Designing an antibody against a DUF2188 domain-containing protein

Our target is a DUF2188 domain-containing protein from Hyphomicrobiales, and the sequence may cover just one domain of it.

The target sequence: MTKFDYTIEAGLFPGKKSLRSQGVRYKRFETAAEAVRFAIEEMPSSQLRGSVMEVDEARFDDKQIRVLYDSCDFPLSRR

The site is a set of strands and their neighbouring loops. It includes the aromatic Phe13 and Tyr26, the basic Arg25, Lys27, Arg28 and Arg59, and the acidic Glu9, Glu30, Glu54 and Glu57.

We start from this antibody Fv: VH: EVQLVESGGGLVQPGGSLRLSCAASGFTLSDYLIHWVRQAPGKGLEWVASIYKAVDYIYYADSVKGRFTISADTSKNTAYLQMNSLRAEDTAVYYCARDSLRRGSYAFDYWGQGTLVTVSS VL: DIQMTQSPSSLSASVGDRVTITCRASQSIYKFLAWYQQKPGKAPKLLIYSATSLQSGVPSRFSGSRSGTDFTLTISSLQPEDFATYYCQQNSDIPYTFGQGTKVEIK

In silico complex, binder last:
Amino acid sequence: MTKFDYTIEAGLFPGKKSLRSQGVRYKRFETAAEAVRFAIEEMPSSQLRGSVMEVDEARFDDKQIRVLYDSCDFPLSRR
Amino acid sequence: EVQLVESGGGLVQPGGSLRLSCAASGFTLSDYLIHWVRQAPGKGLEWVASIYKAVDYIYYADSVKGRFTISADTSKNTAYLQMNSLRAEDTAVYYCARDSLRRGSYAFDYWGQGTLVTVSS
Amino acid sequence: DIQMTQSPSSLSASVGDRVTITCRASQSIYKFLAWYQQKPGKAPKLLIYSATSLQSGVPSRFSGSRSGTDFTLTISSLQPEDFATYYCQQNSDIPYTFGQGTKVEIK
Repeated sequence: MTKFDYTIEAGLFPGKKSLRSQGVRYKRFETAAEAVRFAIEEMPSSQLRGSVMEVDEARFDDKQIRVLYDSCDFPLSRR
Repeated sequence: EVQLVESGGGLVQPGGSLRLSCAASGFTLSDYLIHWVRQAPGKGLEWVASIYKAVDYIYYADSVKGRFTISADTSKNTAYLQMNSLRAEDTAVYYCARDSLRRGSYAFDYWGQGTLVTVSS
Repeated sequence: DIQMTQSPSSLSASVGDRVTITCRASQSIYKFLAWYQQKPGKAPKLLIYSATSLQSGVPSRFSGSRSGTDFTLTISSLQPEDFATYYCQQNSDIPYTFGQGTKVEIK
């Protein structure tokens, strides 16, 4: 089983929920840890559902992002 | 080998429509972010629209929102830009480009040679 | 939206000169900046990705550097084939934005 590398770059595609013009748009992060924290702590819940984090060629849905955030290995401070 | 080939450009009157095609070879188009970028004669580069079919993501520049529609046909490995309500300021060479989406190499790594769209009376 | 301020808009140089082109982002884009070269009638060609990384097949006289939101493309010894227009591009946040370009001309 390959351990998740929180340190590599990640892209975060928001969910397609119909929000007014103020919704989060596709954004790249220097580390996957930052992408995970942003998704959980900053994205509106309506955009988190249906979102996809892409790390290298792997894709992670909102449930998998939550698991990565809740992991004891998560390397950043939680809010 | 990776290639992108644009087609569908031409001369059109204001208010008219054109559909541009971006035929991809050497990679599966739906696995990458595909961008349309335009360049007016003698001017710089302007990003227009993006599609990532694998995650159903589409986004448009404000200058074309509501007038242009980006799409892709996975069976033909081709992206499209449907341009409606064309204006003189839409006159440009239109390029399609692939975003690498690979770790540490995010950039438009392959570009087509472009197709000219001229909007004039 | 992120604005990319590129300077100079043009410069004249001789073969062998060291050329420096700068871009400044209006907010943090981390390392997500690319440099492109474009010759007349041709599509842009990727030179540098991730601010400092040289694309495969690009001569080593091209280099990129970053200091905060300030980015630099350097050509250490200008060659005849380097007379072109150069663009920076942020690709951190959609919508992606380009600098206005720098035309490098023969002196």

Numbering runs sequentially along each chain. Antibody residues are labelled heavy or light, and all others belong to the target. Every structure and every effect on binding here is a model's informed guess, and none has been measured.

Trial 1. When light I94R is introduced into the starting design, predicted binding is greatly weakened. Light Ile94, in CDR-L3, rests against Arg25 and Tyr26 and pairs its backbone with that of Tyr26. With arginine there, the model cannot place the antibody reliably. A positive charge beside Arg25 is a plausible cause, so we keep the isoleucine.

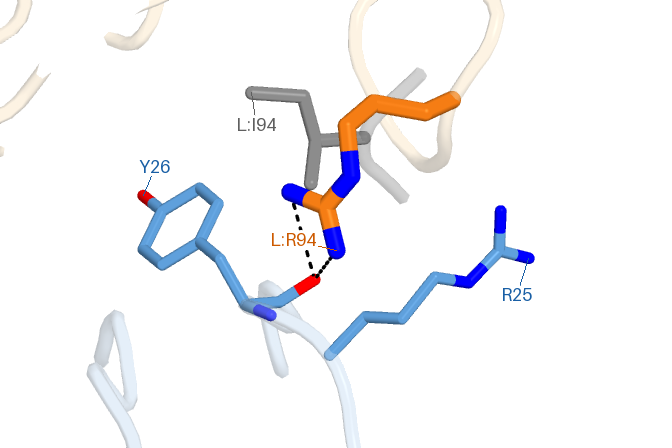
Light I94R beside the target's Arg25 and Tyr26, with the old side chain gray, the new one orange and target residues blue. In every panel, a dashed line is a polar contact in that particular model; a bond that most other predictions lack is treated as absent in the text.

Trial 2. Per the model, binding after light K31T + S92L moves downward. Light Lys31, in CDR-L1, makes a salt bridge with Glu9, whereas the short, neutral threonine only grazes it. Light Leu92 leans on Arg28 but lacks the backbone hydrogen bond that serine made there. Either loss could matter, and neither change stays.

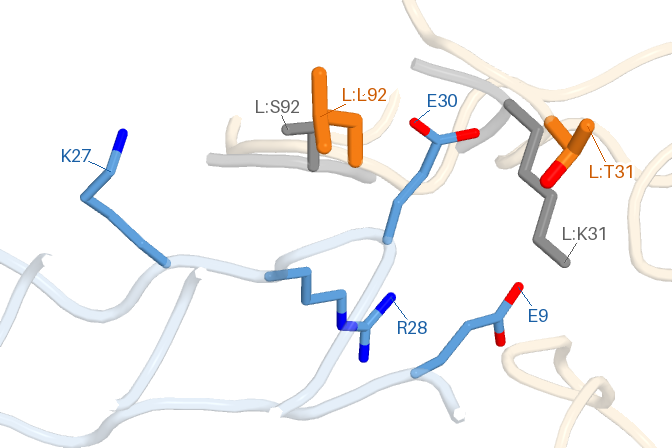
Light K31T + S92L with the target's Glu9, Lys27, Arg28 and Glu30.

Trial 3. The short version for heavy G104W + Y106D: likely worse binding. In CDR-H3, heavy Tyr106 lies against Glu9 and Arg28. Aspartate gives up that packing and brings a negative charge close to Glu9, which presumably repels it. The tryptophan finds no lasting contact, where glycine at least brushed Glu9. We drop both.

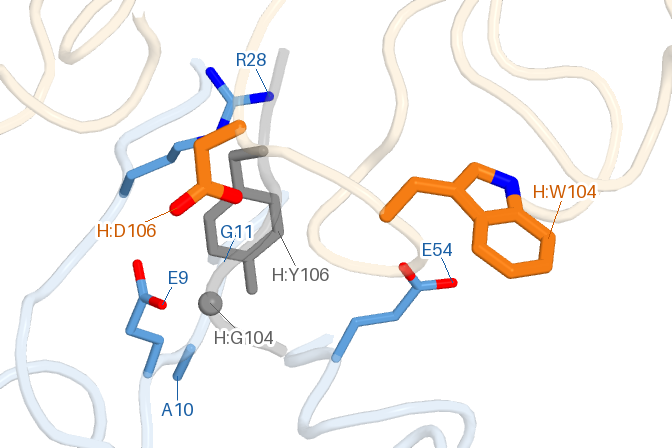
Heavy G104W + Y106D with the target's Glu9, Ala10, Gly11, Arg28 and Glu54.

Trial 4. With heavy Y57F + G104Y in place, the target is predicted to be engaged less well than by the best design so far. Heavy Tyr57, in CDR-H2, covers Phe13, Pro14 and Tyr26 and hydrogen-bonds to the Tyr26 backbone. Phenylalanine keeps the aromatic neighbours but loses that bond and Pro14. Heavy Tyr104 gains packing and a backbone hydrogen bond with Glu9, apparently too little to compensate. The starting design stands.

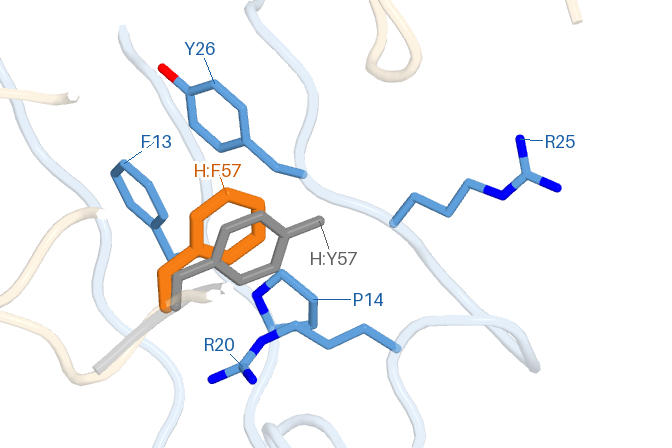
Heavy Y57F with the target's Phe13, Pro14, Arg25 and Tyr26.

Trial 5. Heavy Y106F + light D93E makes predicted binding stronger. Heavy Phe106 sits against Glu9 and Arg28 just as tyrosine did. Light Asp93 had a salt bridge with Lys27, and the longer glutamate reaches Arg25 as well. That extra reach is a tempting explanation, although the two changes arrive together. Both are carried forward.

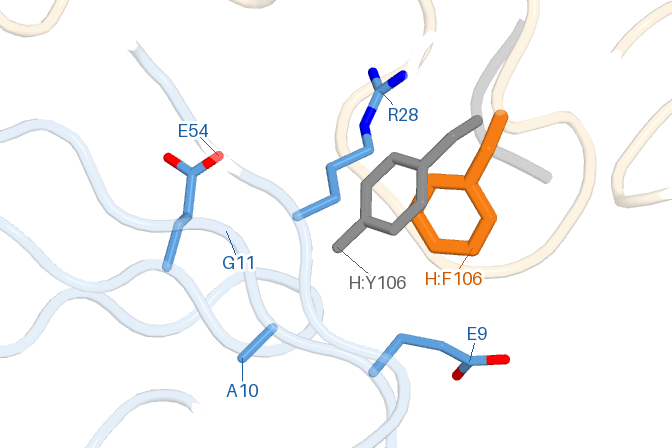
Heavy Y106F with the target's Glu9, Ala10, Gly11 and Arg28.

Trial 6. When heavy D99K + light S92D is introduced into the best design so far, modelled binding is sharply weakened. Heavy Asp99, in CDR-H3, forms a salt bridge with Arg28, while light Ser92 bonds to that arginine's backbone. The variant has no trustworthy bound structure. Lysine would confront Arg28 with its own charge, though the light chain change may contribute too. We keep neither.

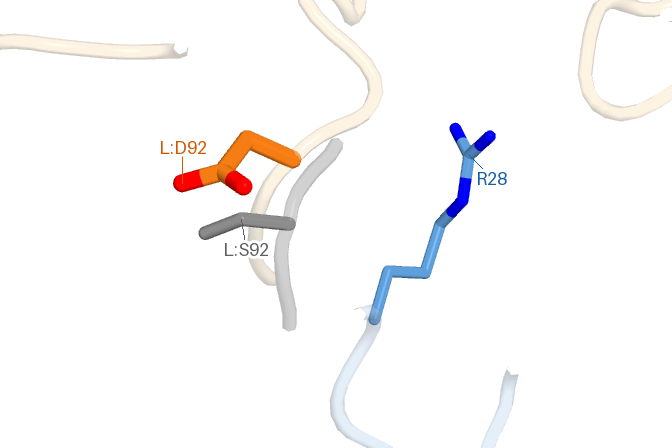
Light S92D beside the target's Arg28.

Trial 7. Per the model, binding after heavy D99N + R103S moves steeply downward. Asparagine is about the size of aspartate but neutral, and the salt bridge to Arg28 disappears. Heavy Ser103 actually does more than the arginine it replaces, touching Glu9 and Asp56 and bonding to the Glu9 backbone. That points to the missing charge at heavy 99, and the pair is discarded.

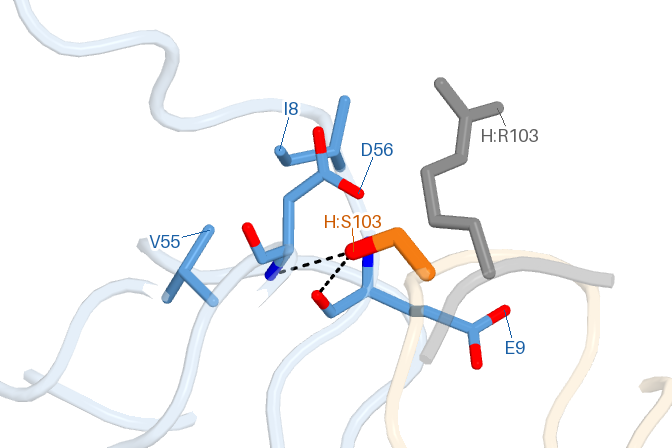
Heavy R103S with the target's Ile8, Glu9 and Asp56.

Trial 8. The short version for heavy D99Y + light E93A: likely much worse binding. These changes remove the acid facing Arg28 and the acid facing Arg25 and Lys27. The model no longer settles on a bound arrangement, plausibly because this basic stretch has lost its counter-charges. Both acids remain in our design.

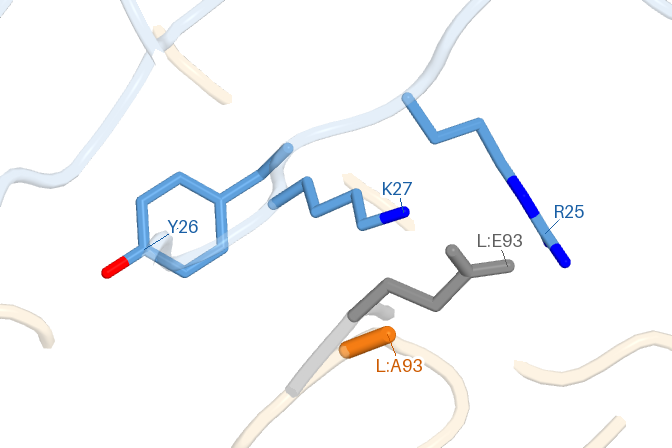
Light E93A with the target's Arg25, Tyr26 and Lys27.

Trial 9. With heavy R102K + F106P in place, predicted engagement of the target is worse than with the best design so far. Heavy Arg102 forms a salt bridge with Glu57, which the shorter lysine fails to hold despite its charge. Proline loses the ring's contacts with Glu9 and Arg28 and may also reshape CDR-H3. We leave both behind.

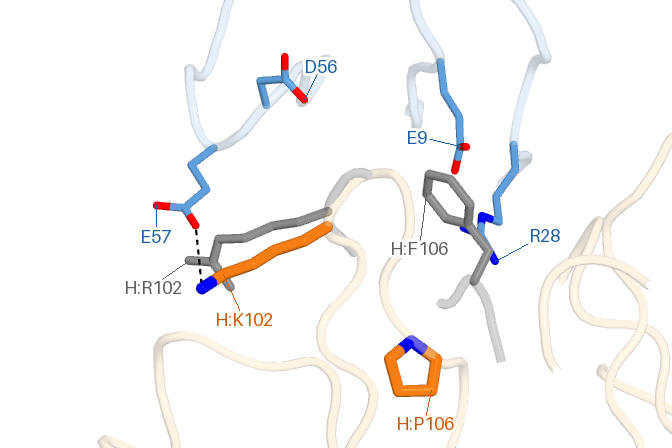
Heavy R102K + F106P with the target's Glu9, Arg28, Asp56 and Glu57.

Trial 10. Heavy L33V + light Y96F makes modelled binding weaker. Heavy Leu33, in CDR-H1, reaches Phe13 and Tyr26, and valine seems too short to do so. Light Tyr96 hydrogen-bonds to Arg28, whereas phenylalanine, lacking the hydroxyl, contacts Tyr26 instead. Each conservative change removes a specific interaction, and neither is retained.

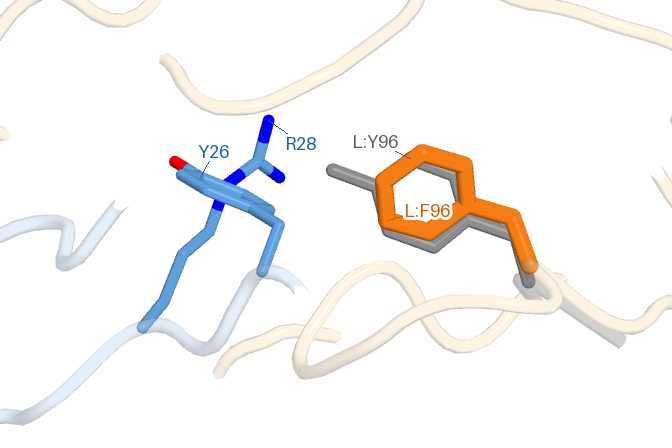
Light Y96F with the target's Tyr26 and Arg28.

Trial 11. When heavy Y57I + D99E is introduced into the best design so far, predicted binding is weakened. Heavy Glu99 preserves the salt bridge with Arg28. Heavy Ile57, however, touches only Phe13, giving up tyrosine's packing against Tyr26 and its bonds to the Val24 and Tyr26 backbone. The lost tyrosine is the likelier cause, but we cannot clear the glutamate, and both are dropped.

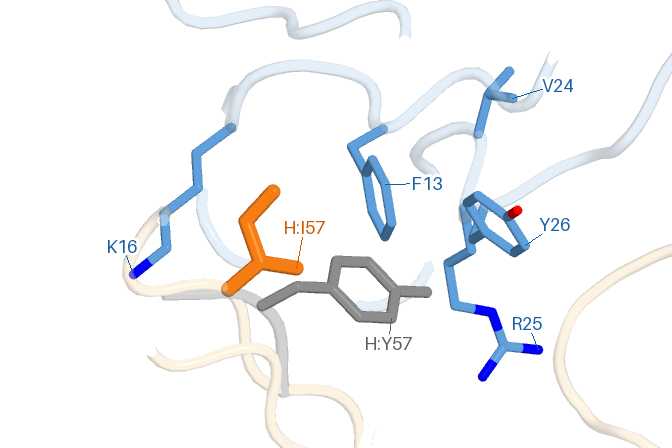
Heavy Y57I with the target's Phe13, Val24, Arg25 and Tyr26.

Trial 12. Per the model, binding after heavy A54P moves upward. This CDR-H2 alanine hardly reaches Arg59, while the proline ring settles against it. Proline also restricts the backbone, which may steady the loop. Here the gain belongs to a single change, and we carry it forward.

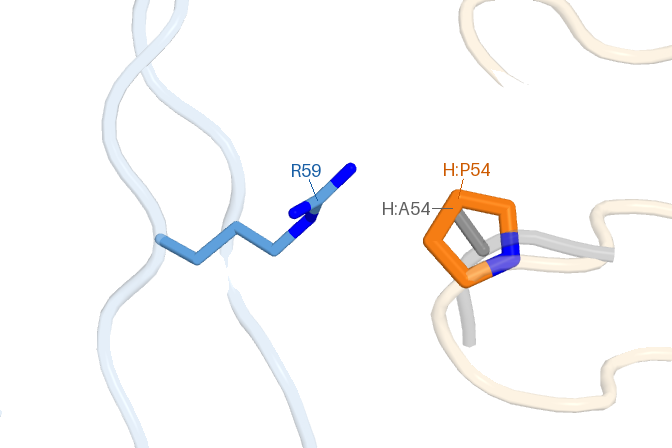
Heavy A54P beside the target's Arg59.

Trial 13. The short version for heavy V55M + D99Y: likely far worse binding. Heavy Val55 nestles against Phe13 and Val52, whereas methionine shifts to Arg59 and makes a backbone bond with Lys16. Heavy Tyr99 touches Arg28 but cannot form a salt bridge. Every variant without an acid at heavy 99 has fallen this steeply, suggesting that contact cannot replace charge. We keep neither change.

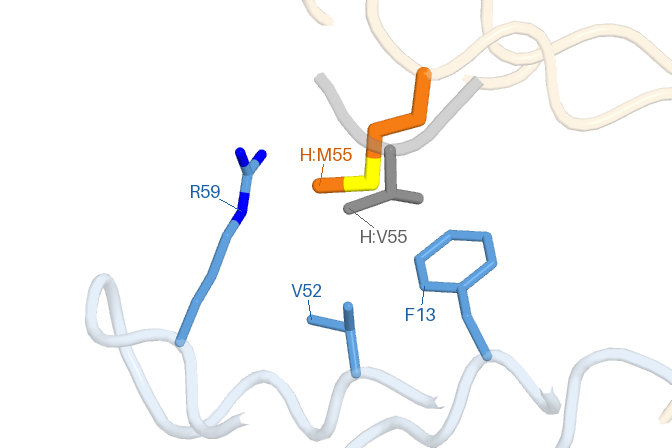
Heavy V55M with the target's Phe13, Val52 and Arg59.

Trial 14. With light Y30K + S92Y in place, the target is predicted to be engaged better than by the best design so far. Light Tyr92 keeps serine's backbone bond to Arg28, lies along Lys27 and Arg28, and hydrogen-bonds to Lys27. Light Glu93 meanwhile trades its Lys27 salt bridge for one with Arg25. Light Lys30 contacts Glu30 as tyrosine did, now with a complementary charge. Either change could be responsible, and both stay.

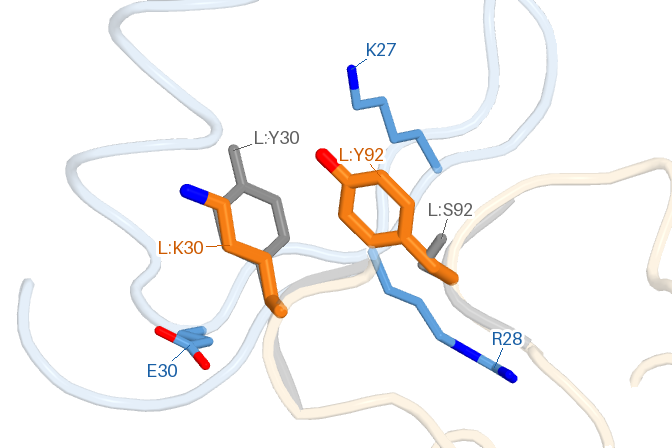
Light Y30K + S92Y with the target's Lys27, Arg28 and Glu30.

Trial 15. Heavy R103V + F106Y makes predicted binding essentially no different. Heavy Val103 retains arginine's contact with Ile8 and adds packing and a backbone bond with Asp56. Heavy Tyr106 keeps the ring against Glu9 and Arg28 and bonds to the Ala10 backbone. Heavy Ser100 loses a backbone bond to Arg28, which may offset these gains. The best design so far is unchanged.

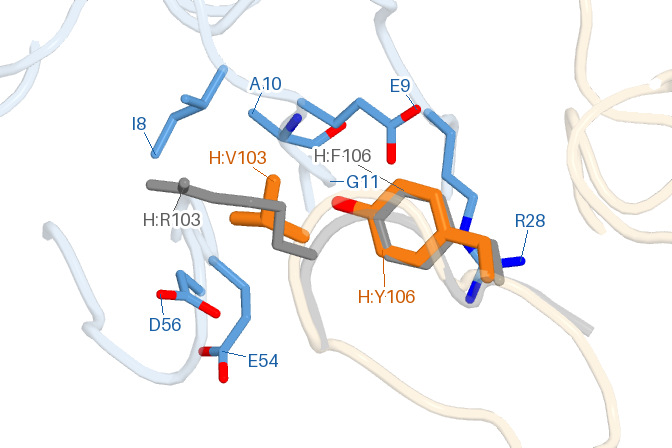
Heavy R103V + F106Y with the target's Ile8, Glu9, Ala10, Arg28 and Asp56.

Trial 16. When heavy Y52W + Y59E is introduced into the best design so far, predicted binding is improved. Heavy Trp52 gives up tyrosine's hydrogen bonds to Glu54 and Arg59 but spreads across Phe13, Val52 and Arg59, as heavy Val55 loses its hold on Phe13 and Val52. Heavy Glu59 adds a salt bridge to Arg25, which tyrosine merely touched. A broader ring and a matched charge may both help, and we carry both forward.

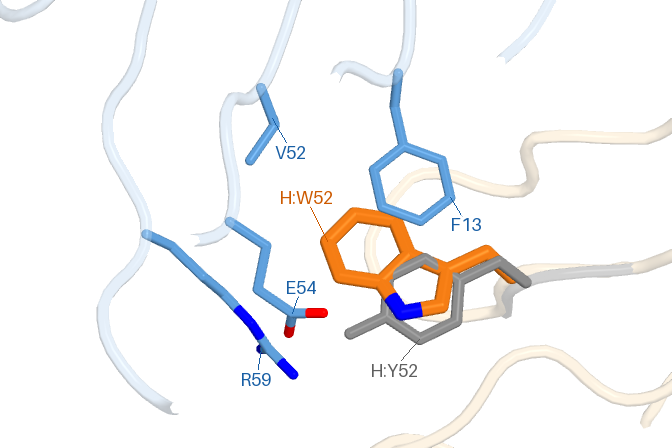
Heavy Y52W with the target's Phe13, Val52, Glu54 and Arg59.

Trial 17. Per the model, binding after heavy L33F + Y57V moves sharply downward. Heavy Phe33 meets Phe13 and Tyr26 as leucine did. Heavy Val57 keeps only Phe13, losing Pro14, Tyr26 and the bond to the Tyr26 backbone. This fits the earlier replacements of that tyrosine, though the bulkier heavy Phe33 may also disturb its neighbours. Neither change is kept.

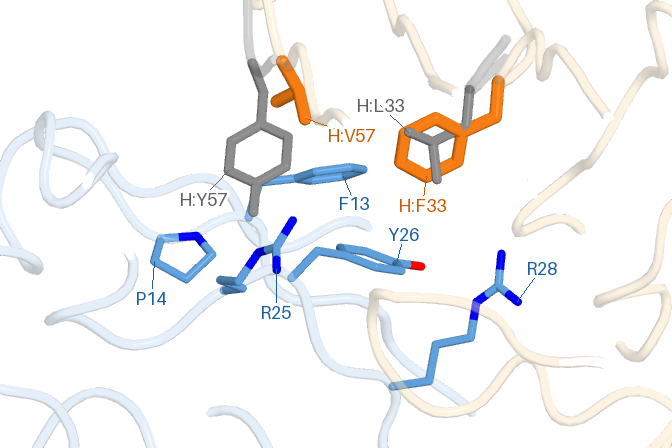
Heavy L33F + Y57V with the target's Phe13, Pro14, Arg25, Tyr26 and Arg28.

The overall best design is therefore the one from trial 16, carrying heavy Y52W + A54P + Y59E + Y106F and light Y30K + S92Y + D93E. It is predicted to bind far better than the start, and the model is confident in its interface.

Its sequence: VH: EVQLVESGGGLVQPGGSLRLSCAASGFTLSDYLIHWVRQAPGKGLEWVASIWKPVDYIEYADSVKGRFTISADTSKNTAYLQMNSLRAEDTAVYYCARDSLRRGSFAFDYWGQGTLVTVSS VL: DIQMTQSPSSLSASVGDRVTITCRASQSIKKFLAWYQQKPGKAPKLLIYSATSLQSGVPSRFSGSRSGTDFTLTISSLQPEDFATYYCQQNYEIPYTFGQGTKVEIK

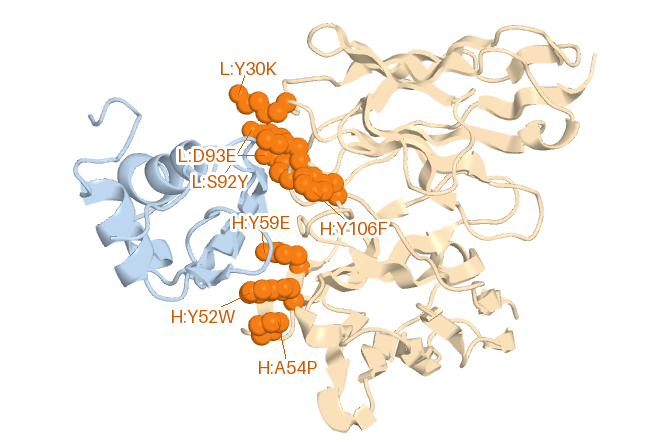
The final complex, with the target pale blue, the antibody pale orange and side chains that differ from the start as orange spheres.

So what does this target want? Remembering that most changes came in pairs, the predictions favor a firm hold on the stretch from Arg25 to Arg28. That means an acid at heavy 99, with aspartate the best supported, and glutamates at heavy 59 and light 93. Light Tyr92 and Ile94 pair with the target's backbone there while their side chains cover it.

Around Phe13 and Tyr26, the predictions favor leucine at heavy 33, tryptophan at heavy 52 and a hydroxyl-bearing tyrosine at heavy 57, with proline at heavy 54 against Arg59. The acidic residues suit basic partners: light Lys31 for Glu9, light Lys30 near Glu30, and heavy Arg102 for Glu57. Heavy 106 appears to want an aromatic ring, either phenylalanine or tyrosine, while heavy 103 seems more tolerant.

The predictions argue against removing the charge at heavy 99, putting arginine at light 94, setting an acid at heavy 106 beside Glu9, or trimming the side chains that reach Phe13 and Tyr26.